Scientist: The site centres on a loop phenylalanine of the target, a bacterial 4-hydroxybenzoyl-CoA thioesterase. The binder is a helical minibinder of 68 residues.

Target sequence: MTETVLPAGKLTLANSPWRGEVELQIQFYDLDPMEIVWHGRYVEYMEAARCALLDGIGYNYPAMKQSGYGWPVIDLHLRYAAPARFGQRIRVKAAIVEWENRLRIDYLISDAASGARLTRASTVQVAVQMNNHEMCFVSPPVLWHKLGLTPPAP

Starting binder: MDPYYEWYLEQVLKFMRSNFKRFGDSLEEQAIRQLRETAEENPNATEEDFEEAERRVRELMEELRREQ

Predicted complex (target, then binder):
């Protein structure tokens, strides 16, 4: 073995076998004039969690480059429900929920102490061949293998 | 159609549906080029398989253009 076993139905943040997380301390310099985390900081928090996830499958950015593919983010969505403030610790969870023809990652940002949900997000990346800059309409085999899956083959 | 080639085509069509609003008309020729290359590399895919795949890509593009 060990091929990855997928849950029945659609993958979610809760049931995906490919998850990562980080816990971060909100810094004073993260704040905007309203004394809450400036909305743009969340992209950096998401990237930290995404890197933890990608490290877990052995396919973080240096490995992606070595494989000959770039993985630009082409969509980013955030939905802010409650603010984060100086002195707060947050937990950022990331999970792969789609991989076949794009890499979709869902995120949840929560208060680390209480578990209260603060922000939900998602990103979509597509593979681009570095040598000719063409988008891959099907995720390259290297991603499937890093996920513990076997892509269909001739 | 060869089963692998058919699976590949279905992934291409899914990509096109998901990304037409972002990339528009540029998707058509990129998809056809990748389908041709995949057919040439697959000893079990026939020229008829590629011709059918091309028809399906062009039909989907017409559908997507109408929805805009």
């Amino acid at each position: 073995m060990t091929e990855t076993v997928l849950p029945a139905g659609k993958l979610t943040l809760a049931n995906s076998p490919w998850r990562g997380e980080v816990e971060l301390q909100i810094q004073f310099y993260d704040l905007d004039p309203m004394e809450i985390v400036w909305h743009g900081r969340y992209v950096e928090y998401m990237e930290a969690a995404r890197c933890a996830l990608l490290d877990g499958i052995g396919y973080n950015y240096p490995a992606m480059k070595q494989s000959g593919y770039g993985w630009p983010v082409i969509d980013l969505h955030l939905r802010y429900a409650a603010p984060a403030r100086f002195g707060q610790r947050i937990r950022v969870k990331a999970a792969i929920v789609e991989w076949e023809n794009r890499l979709r990652i869902d995120y949840l940002i929560s208060d680390a102490a209480s578990g209260a949900r603060l922000t939900r997000a998602s990103t979509v990346q597509v593979a681009v061949q570095m040598n000719n800059h063409e988008m891959c309409f099907v995720s390259p085999p290297v991603l499937w293998h890093k996920l513990g899956l076997t892509p269909p083959a001739p | 159609m060869d089963p692998y080639y058919e699976w590949y085509l279905e992934q291409v069509l899914k990509f096109m549906r998901s990304n037409f609003k972002r990339f528009g008309d540029s998707l058509e020729e990129q998809a056809i080029r990748q389908l041709r290359e995949t057919a040439e590399e697959n000893p079990n895919a026939t020229e008829e398989d590629f011709e059918e795949a091309e028809r399906r890509v062009r039909e989907l593009m017409e559908e997507l253009r109408r929805e805009q």

How do they meet?

Colleague: Binder helices 1 and 2 flank that residue, the target's Phe137. Helix 1 also stretches from the target's Pro152, Ala153 and Pro154 to its Ile74. Every residue we discuss from 74 upward is the target's. All structures and outcomes here are computed rather than measured, so real binding may differ.

Scientist: The first step is Ala31Gly, in helix 2, where the alanine rests against Phe137. What happens?

Colleague: The variant is predicted to bind more tightly and becomes the baseline. Gly31 only grazes Phe137. Removing the methyl group may give the ring room, though the contacts alone don't explain the gain.

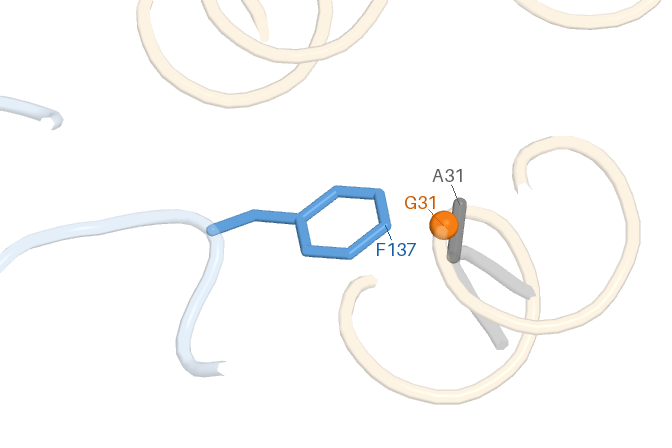
Ala31Gly beside Phe137, with the old side chain gray, the new one orange and target residues blue. In every panel, a dashed line is a polar contact in that particular model; the description keeps to bonds found in a majority of the models.

Scientist: What about Tyr8Ile + Phe15Thr, in helix 1? Tyr8 touches Val138, while Phe15 sits against Val126, Met135 and Phe137.

Colleague: Predicted binding is far weaker, so the baseline stays. Ile8 hardly reaches Val138. Thr15 hydrogen-bonds to the Phe137 backbone but loses Val126, and the binder's Gln34 loses its backbone hydrogen bonds to Met135 and Phe137. The smaller side chains probably leave hydrophobic surface uncovered.

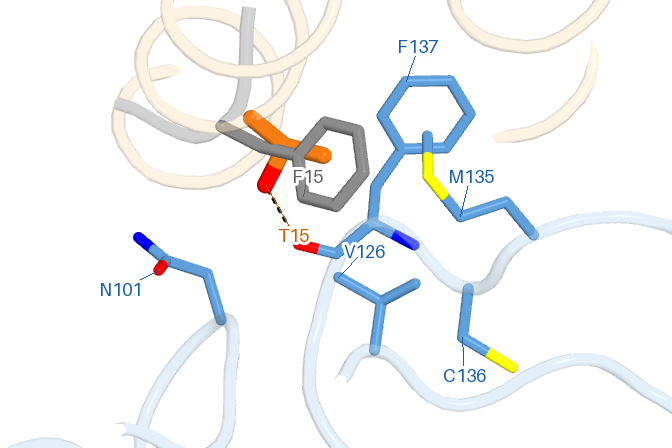
Phe15Thr with target residues Asn101, Val126, Met135, Cys136 and Phe137.

Scientist: Take Met16Val + Arg22Phe + Phe23Tyr + Arg33Asn. Met16 touches Phe137, and Phe23 touches Met135. Arg22 lies against Ile74, hydrogen-bonds to its backbone and pairs with Asp75, while Arg33 pairs with Glu134.

Colleague: This set is predicted to bind much worse and is dropped. Val16 and Tyr23 keep their partners, but Phe22 and Asn33 make no lasting contact. Losing both arginines' interactions without replacement may contribute, although no substitution is isolated.

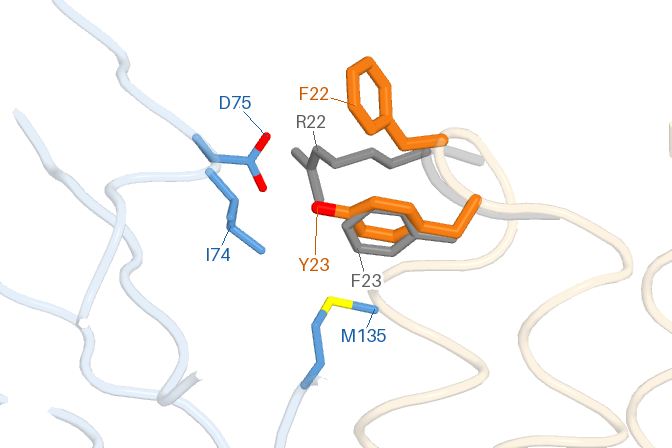
Phe23Tyr and Arg22Phe near the target's Ile74, Asp75 and Met135.

Scientist: And Tyr8Lys + Gln11Asn + Leu27Phe + Gln30Ile? Tyr8 and Gln11 touch Val138, Gln11 also hydrogen-bonds to Asn101, and Leu27 and Gln30 border Phe137.

Colleague: It is predicted to bind far more weakly, and the baseline holds. The binder cannot be placed reliably, so there are no new contacts to read. A charge beside Val138, a shorter reach to Asn101 and crowding around Phe137 are all possible causes.

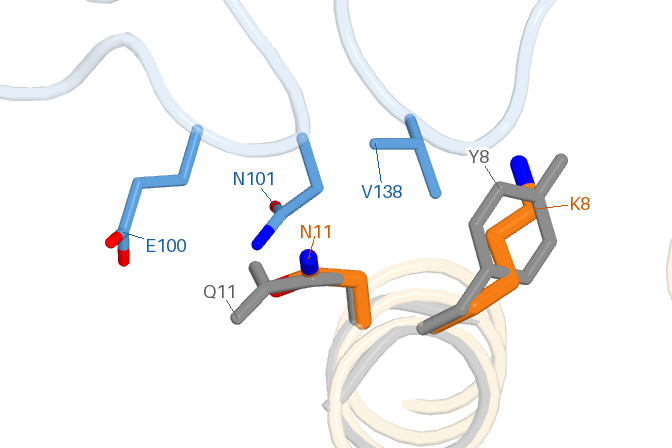
Gln11Asn and Tyr8Lys, overlaid on the baseline's pose, with the target's Glu100, Asn101 and Val138.

Scientist: How does Tyr4Trp + Arg22Lys + Phe23Leu + Gln30His fare? Tyr4 lies along Pro152, Ala153 and Pro154. The others touch Ile74 and Asp75, Met135, and Phe137, respectively.

Colleague: It is predicted to bind much worse, so it isn't kept. Trp4 and His30 add hydrogen bonds to the target backbone, and Leu23 still meets Met135. But Lys22 only brushes Ile74, and the binder's Leu27, Gln34 and Asn42 lose contacts with Phe137 or Pro154. The new bonds apparently don't make up for a disturbed fit.

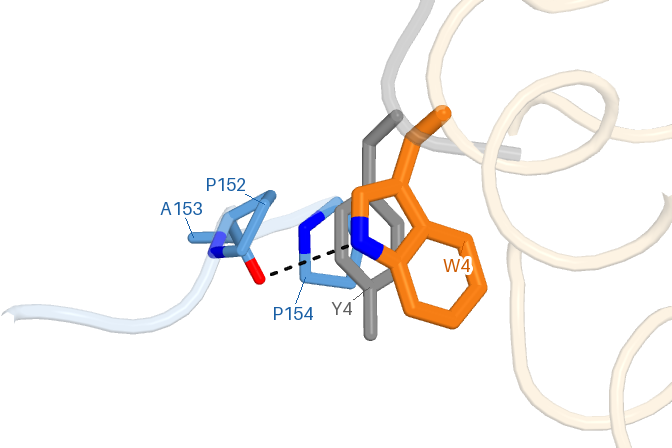
Tyr4Trp alongside the target's Pro152, Ala153 and Pro154.

Scientist: Next is Ser18Tyr + Asn42Asp. Ser18, in helix 1, scarcely reaches Arg102, and Asn42, in a binder loop, touches Pro154.

Colleague: The pair is predicted to bind better, and both substitutions join the baseline. Tyr18 lies against Arg102, while Asp42 keeps the Pro154 contact. An aromatic ring suits arginine's flat, charged group, which offers a plausible reason, but either change could contribute.

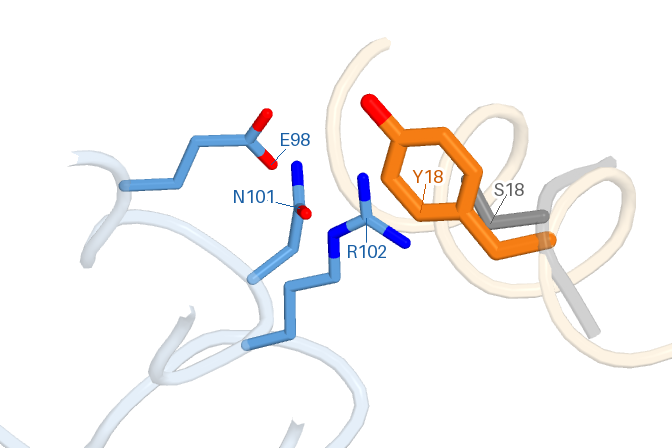
Ser18Tyr with the target's Glu98, Asn101 and Arg102.

Scientist: What does Phe23Met + Asp42Lys do? The old residues meet Met135 and Pro154, respectively.

Colleague: The variant is predicted to bind more weakly and is set aside. Met23 retains Met135, and the binder's Tyr18 gains contacts with Asp75 and Val124, but Lys42 largely leaves Pro154. Replacing a rigid ring and a short acid with flexible chains may loosen the fit.

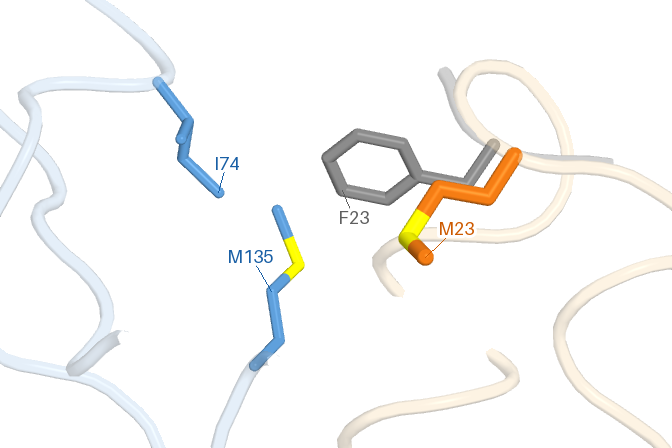
Phe23Met next to the target's Ile74 and Met135.

Scientist: Consider Asn19Glu alone. This helix 1 asparagine just brushes Ile74.

Colleague: Predicted binding is essentially unchanged, so Asn19 stays. Glu19 forms a salt bridge with Arg102, the binder's Lys14 engages Glu100 and Asn101, and its Gln11 trades contact with Glu100 for a backbone hydrogen bond to Asn101. The new charge pairs may only repay the cost of shedding water.

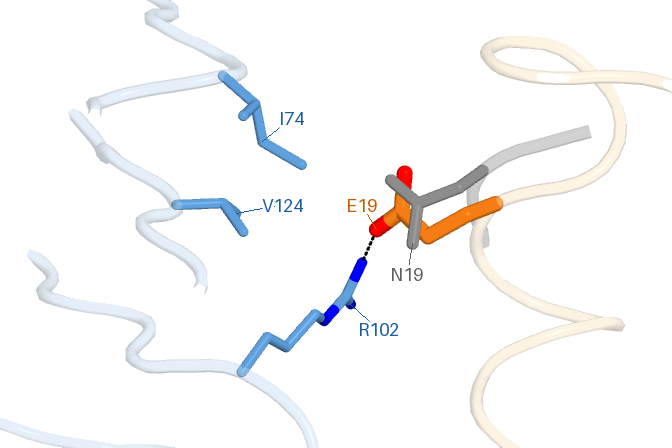
Asn19Glu among the target's Ile74, Arg102 and Val124.

Scientist: And Glu10Arg? That helix 1 glutamate has no regular partner on the target.

Colleague: It is predicted to bind about as well, and the baseline remains. Arg10 finds no partner either, which probably explains why reversing the charge matters so little.

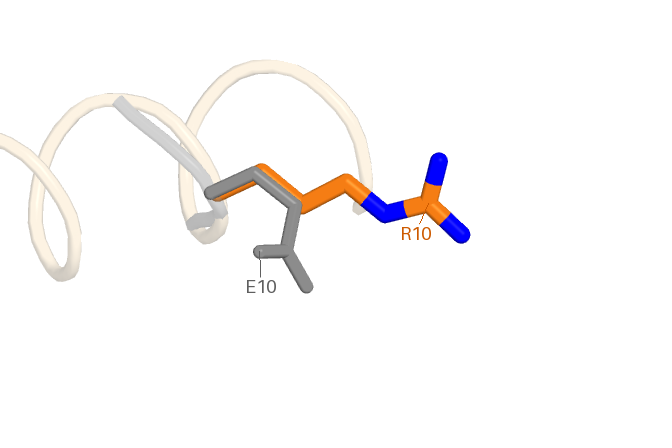
Glu10Arg, with no target residue close enough to be drawn.

Scientist: What about Asp42Glu, where the loop aspartate touches Pro154?

Colleague: That is predicted to bind worse, so Asp42 stays. Glu42 still touches Pro154 and carries the same charge, so the contacts don't explain it. With lysine also appearing in a weaker variant, a short side chain may suit this loop.

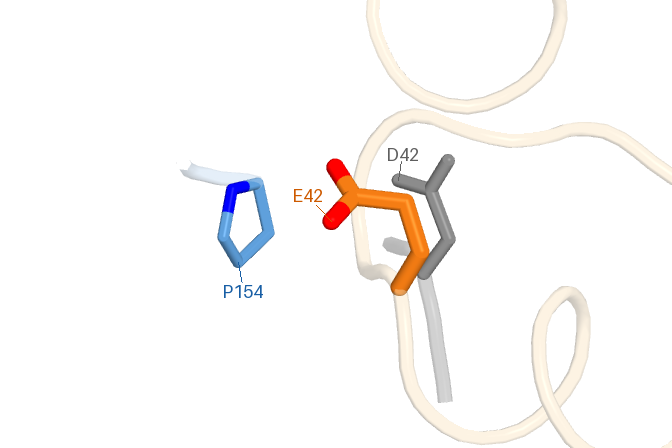
Asp42Glu beside the target's Pro154.

Scientist: Now Lys14Arg + Asn19Glu + Arg22Leu + Glu37Arg. Lys14 skims Glu100 and Asn101, Asn19 skims Ile74, and Arg22 engages Ile74 and Asp75. Glu37, in helix 2, has no stable contact.

Colleague: Together they are predicted to bind more tightly, and all four enter the baseline. Arg14 pairs with Glu100 and hydrogen-bonds to Asn101, Glu19 pairs with Arg102, and Arg37 with Glu134. Leu22 gives up the polar interactions but keeps a hydrophobic contact with Ile74, and the binder's Tyr18 now touches Asn101. Matching charges across the site probably helps, though Asn19Glu alone makes little difference and no single change can take the credit.

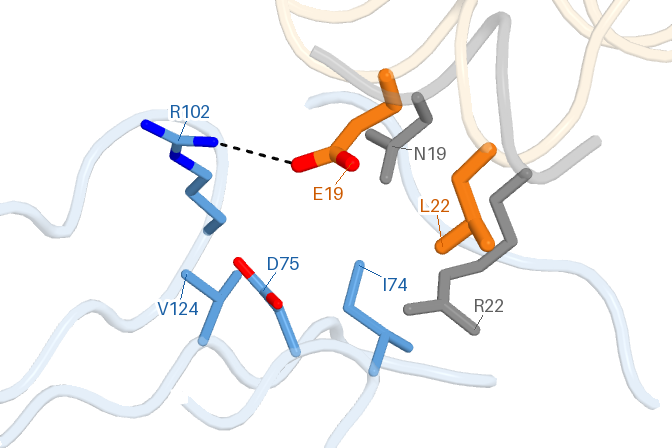
Arg22Leu and Asn19Glu with the target's Ile74, Asp75, Arg102 and Val124.

Scientist: How about Tyr4Lys + Tyr18Leu + Glu19Val + Ala39Lys? Tyr4 covers Pro152 through Pro154, Tyr18 touches Asn101 and Arg102, and Glu19 pairs with Arg102. Ala39, in helix 2, holds no contact.

Colleague: The prediction is for far weaker binding, and the baseline stands. No trustworthy arrangement of the complex emerges. Removing both rings and the acid may undermine separate patches at once, but that is only an inference.

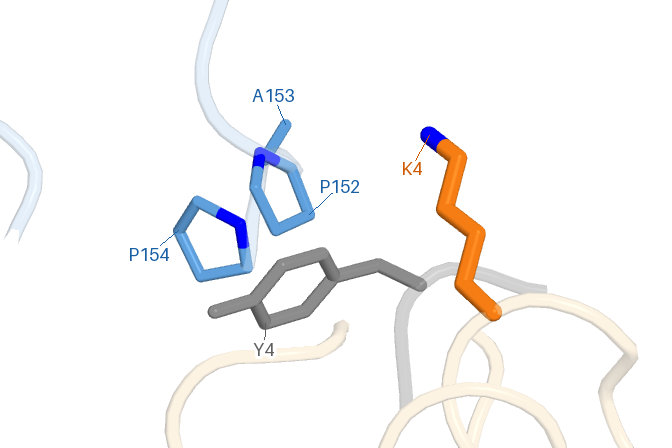
Tyr4Lys with the target's Pro152, Ala153 and Pro154.

Scientist: Then Leu27Lys by itself, in helix 2, where leucine lies against Phe137?

Colleague: It is predicted to bind much more weakly, so Leu27 stays. Lys27 touches Met135 and Phe137, and the binder's Gln30 and Gln34 gain contacts around Glu134 and Met135. However, Gln34 loses its bond to the Phe137 backbone, and Tyr18 leaves Asn101. A charge is probably costly among these nonpolar side chains, even when it fits.

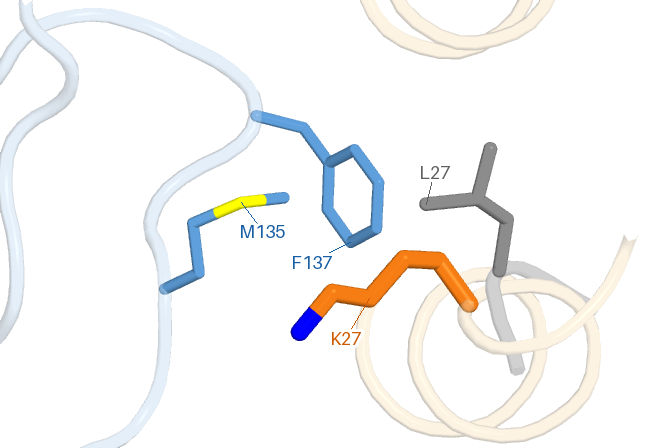
Leu27Lys near the target's Met135 and Phe137.

Scientist: What happens with Tyr4Glu, at the helix 1 position covering Pro152, Ala153 and Pro154?

Colleague: Binding is predicted to be far worse, and Tyr4 is retained. Glu4 loses Pro152 and only grazes the other two. Proline rings stack well against aromatic faces, which glutamate lacks. Tryptophan keeps these contacts but appears only in a much weaker combination, so tyrosine remains the supported choice.

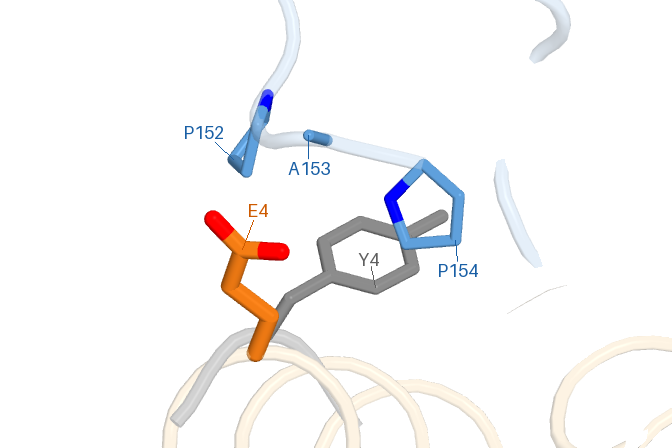
Tyr4Glu alongside the target's Pro152, Ala153 and Pro154.

Scientist: Take Arg14Lys + Phe15Lys + Tyr18Leu + Gly31Val. Arg14 engages Glu100 and Asn101, and Phe15 touches Asn101, Val126, Met135 and Phe137. Tyr18 meets Asn101 and Arg102, while Gly31 grazes Phe137.

Colleague: This combination is predicted to bind far more weakly and is discarded. Lys14 and Leu18 keep Glu100 and Arg102, respectively, but lose Asn101. Lys15 hydrogen-bonds to the Asn101 backbone but loses Val126. Val31 contacts Phe137, while the binder's Met16 and Gln34 lose interactions with it. Burying a charge and crowding the ring are both plausible causes.

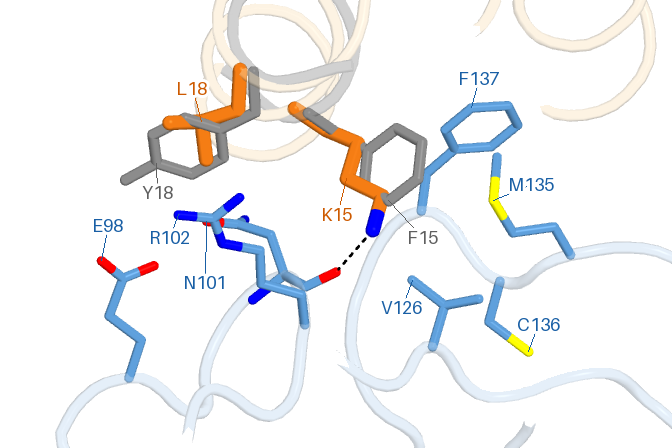
Phe15Lys and Tyr18Leu with target residues including Asn101, Arg102, Val126, Met135 and Phe137.

Scientist: And Arg14Gln + Glu19Arg? Arg14 pairs with Glu100 and hydrogen-bonds to Asn101, and Glu19 pairs with Arg102.

Colleague: The variant is predicted to bind worse, leaving the baseline in place. Gln14 keeps only the Asn101 bond. Arg19 turns to Ile74 and Asp75, the binder's Leu22 loses Ile74, and its Tyr18 swaps Asn101 for Asp75 and Val124. The new salt bridge to Asp75 apparently doesn't offset what is lost.

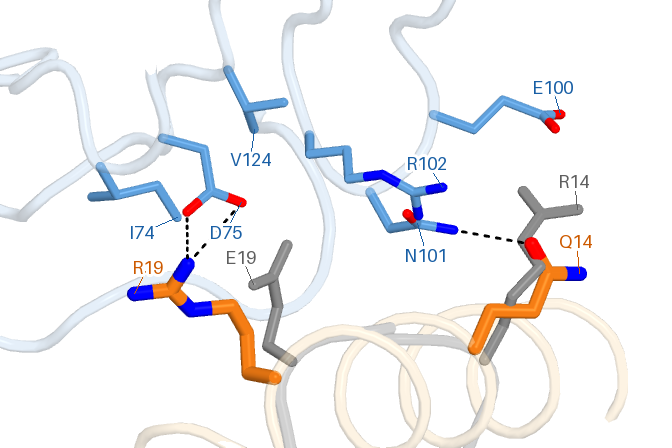
Glu19Arg and Arg14Gln with target residues including Ile74, Asp75, Glu100, Asn101 and Arg102.

Scientist: Which design comes out best overall?

Colleague: The one carrying Lys14Arg + Ser18Tyr + Asn19Glu + Arg22Leu + Ala31Gly + Glu37Arg + Asn42Asp. It is predicted to bind far more tightly than the starting binder, with a confidently modelled interface.

Final binder: MDPYYEWYLEQVLRFMRYEFKLFGDSLEEQGIRQLRRTAEEDPNATEEDFEEAERRVRELMEELRREQ

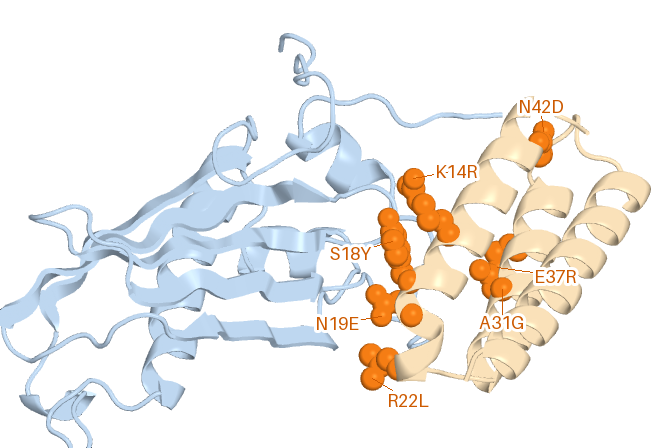
The whole final complex, with the target pale blue, the binder pale orange and side chains that differ from the start as orange spheres.

Scientist: So what does this target want from a binder?

Colleague: The predictions favor a nonpolar cradle for the target's Phe137 and Met135, built from binder Val12, Phe15, Met16, Phe23 and Leu27. Glycine is preferred at 31, and Gln34 bonds to the target backbone. They also favor Tyr4 against the prolines, with Trp7 and Tyr8 covering Val138 and Gln11 bonding to Asn101.

Around that core, the favored arrangement has Arg14 facing Glu100, Tyr18 and Glu19 at Arg102, Leu22 on Ile74, Arg37 facing Glu134 and a short Asp42 by Pro154. Most of those are supported only in combination.

The clearest things to avoid are an acid at 4, lysine at 27 and lengthening Asp42. Small or charged replacements at 8 and 15 also look unfavorable, though they appear only alongside other changes. An extra hydrogen bond or salt bridge does not by itself promise tighter predicted binding.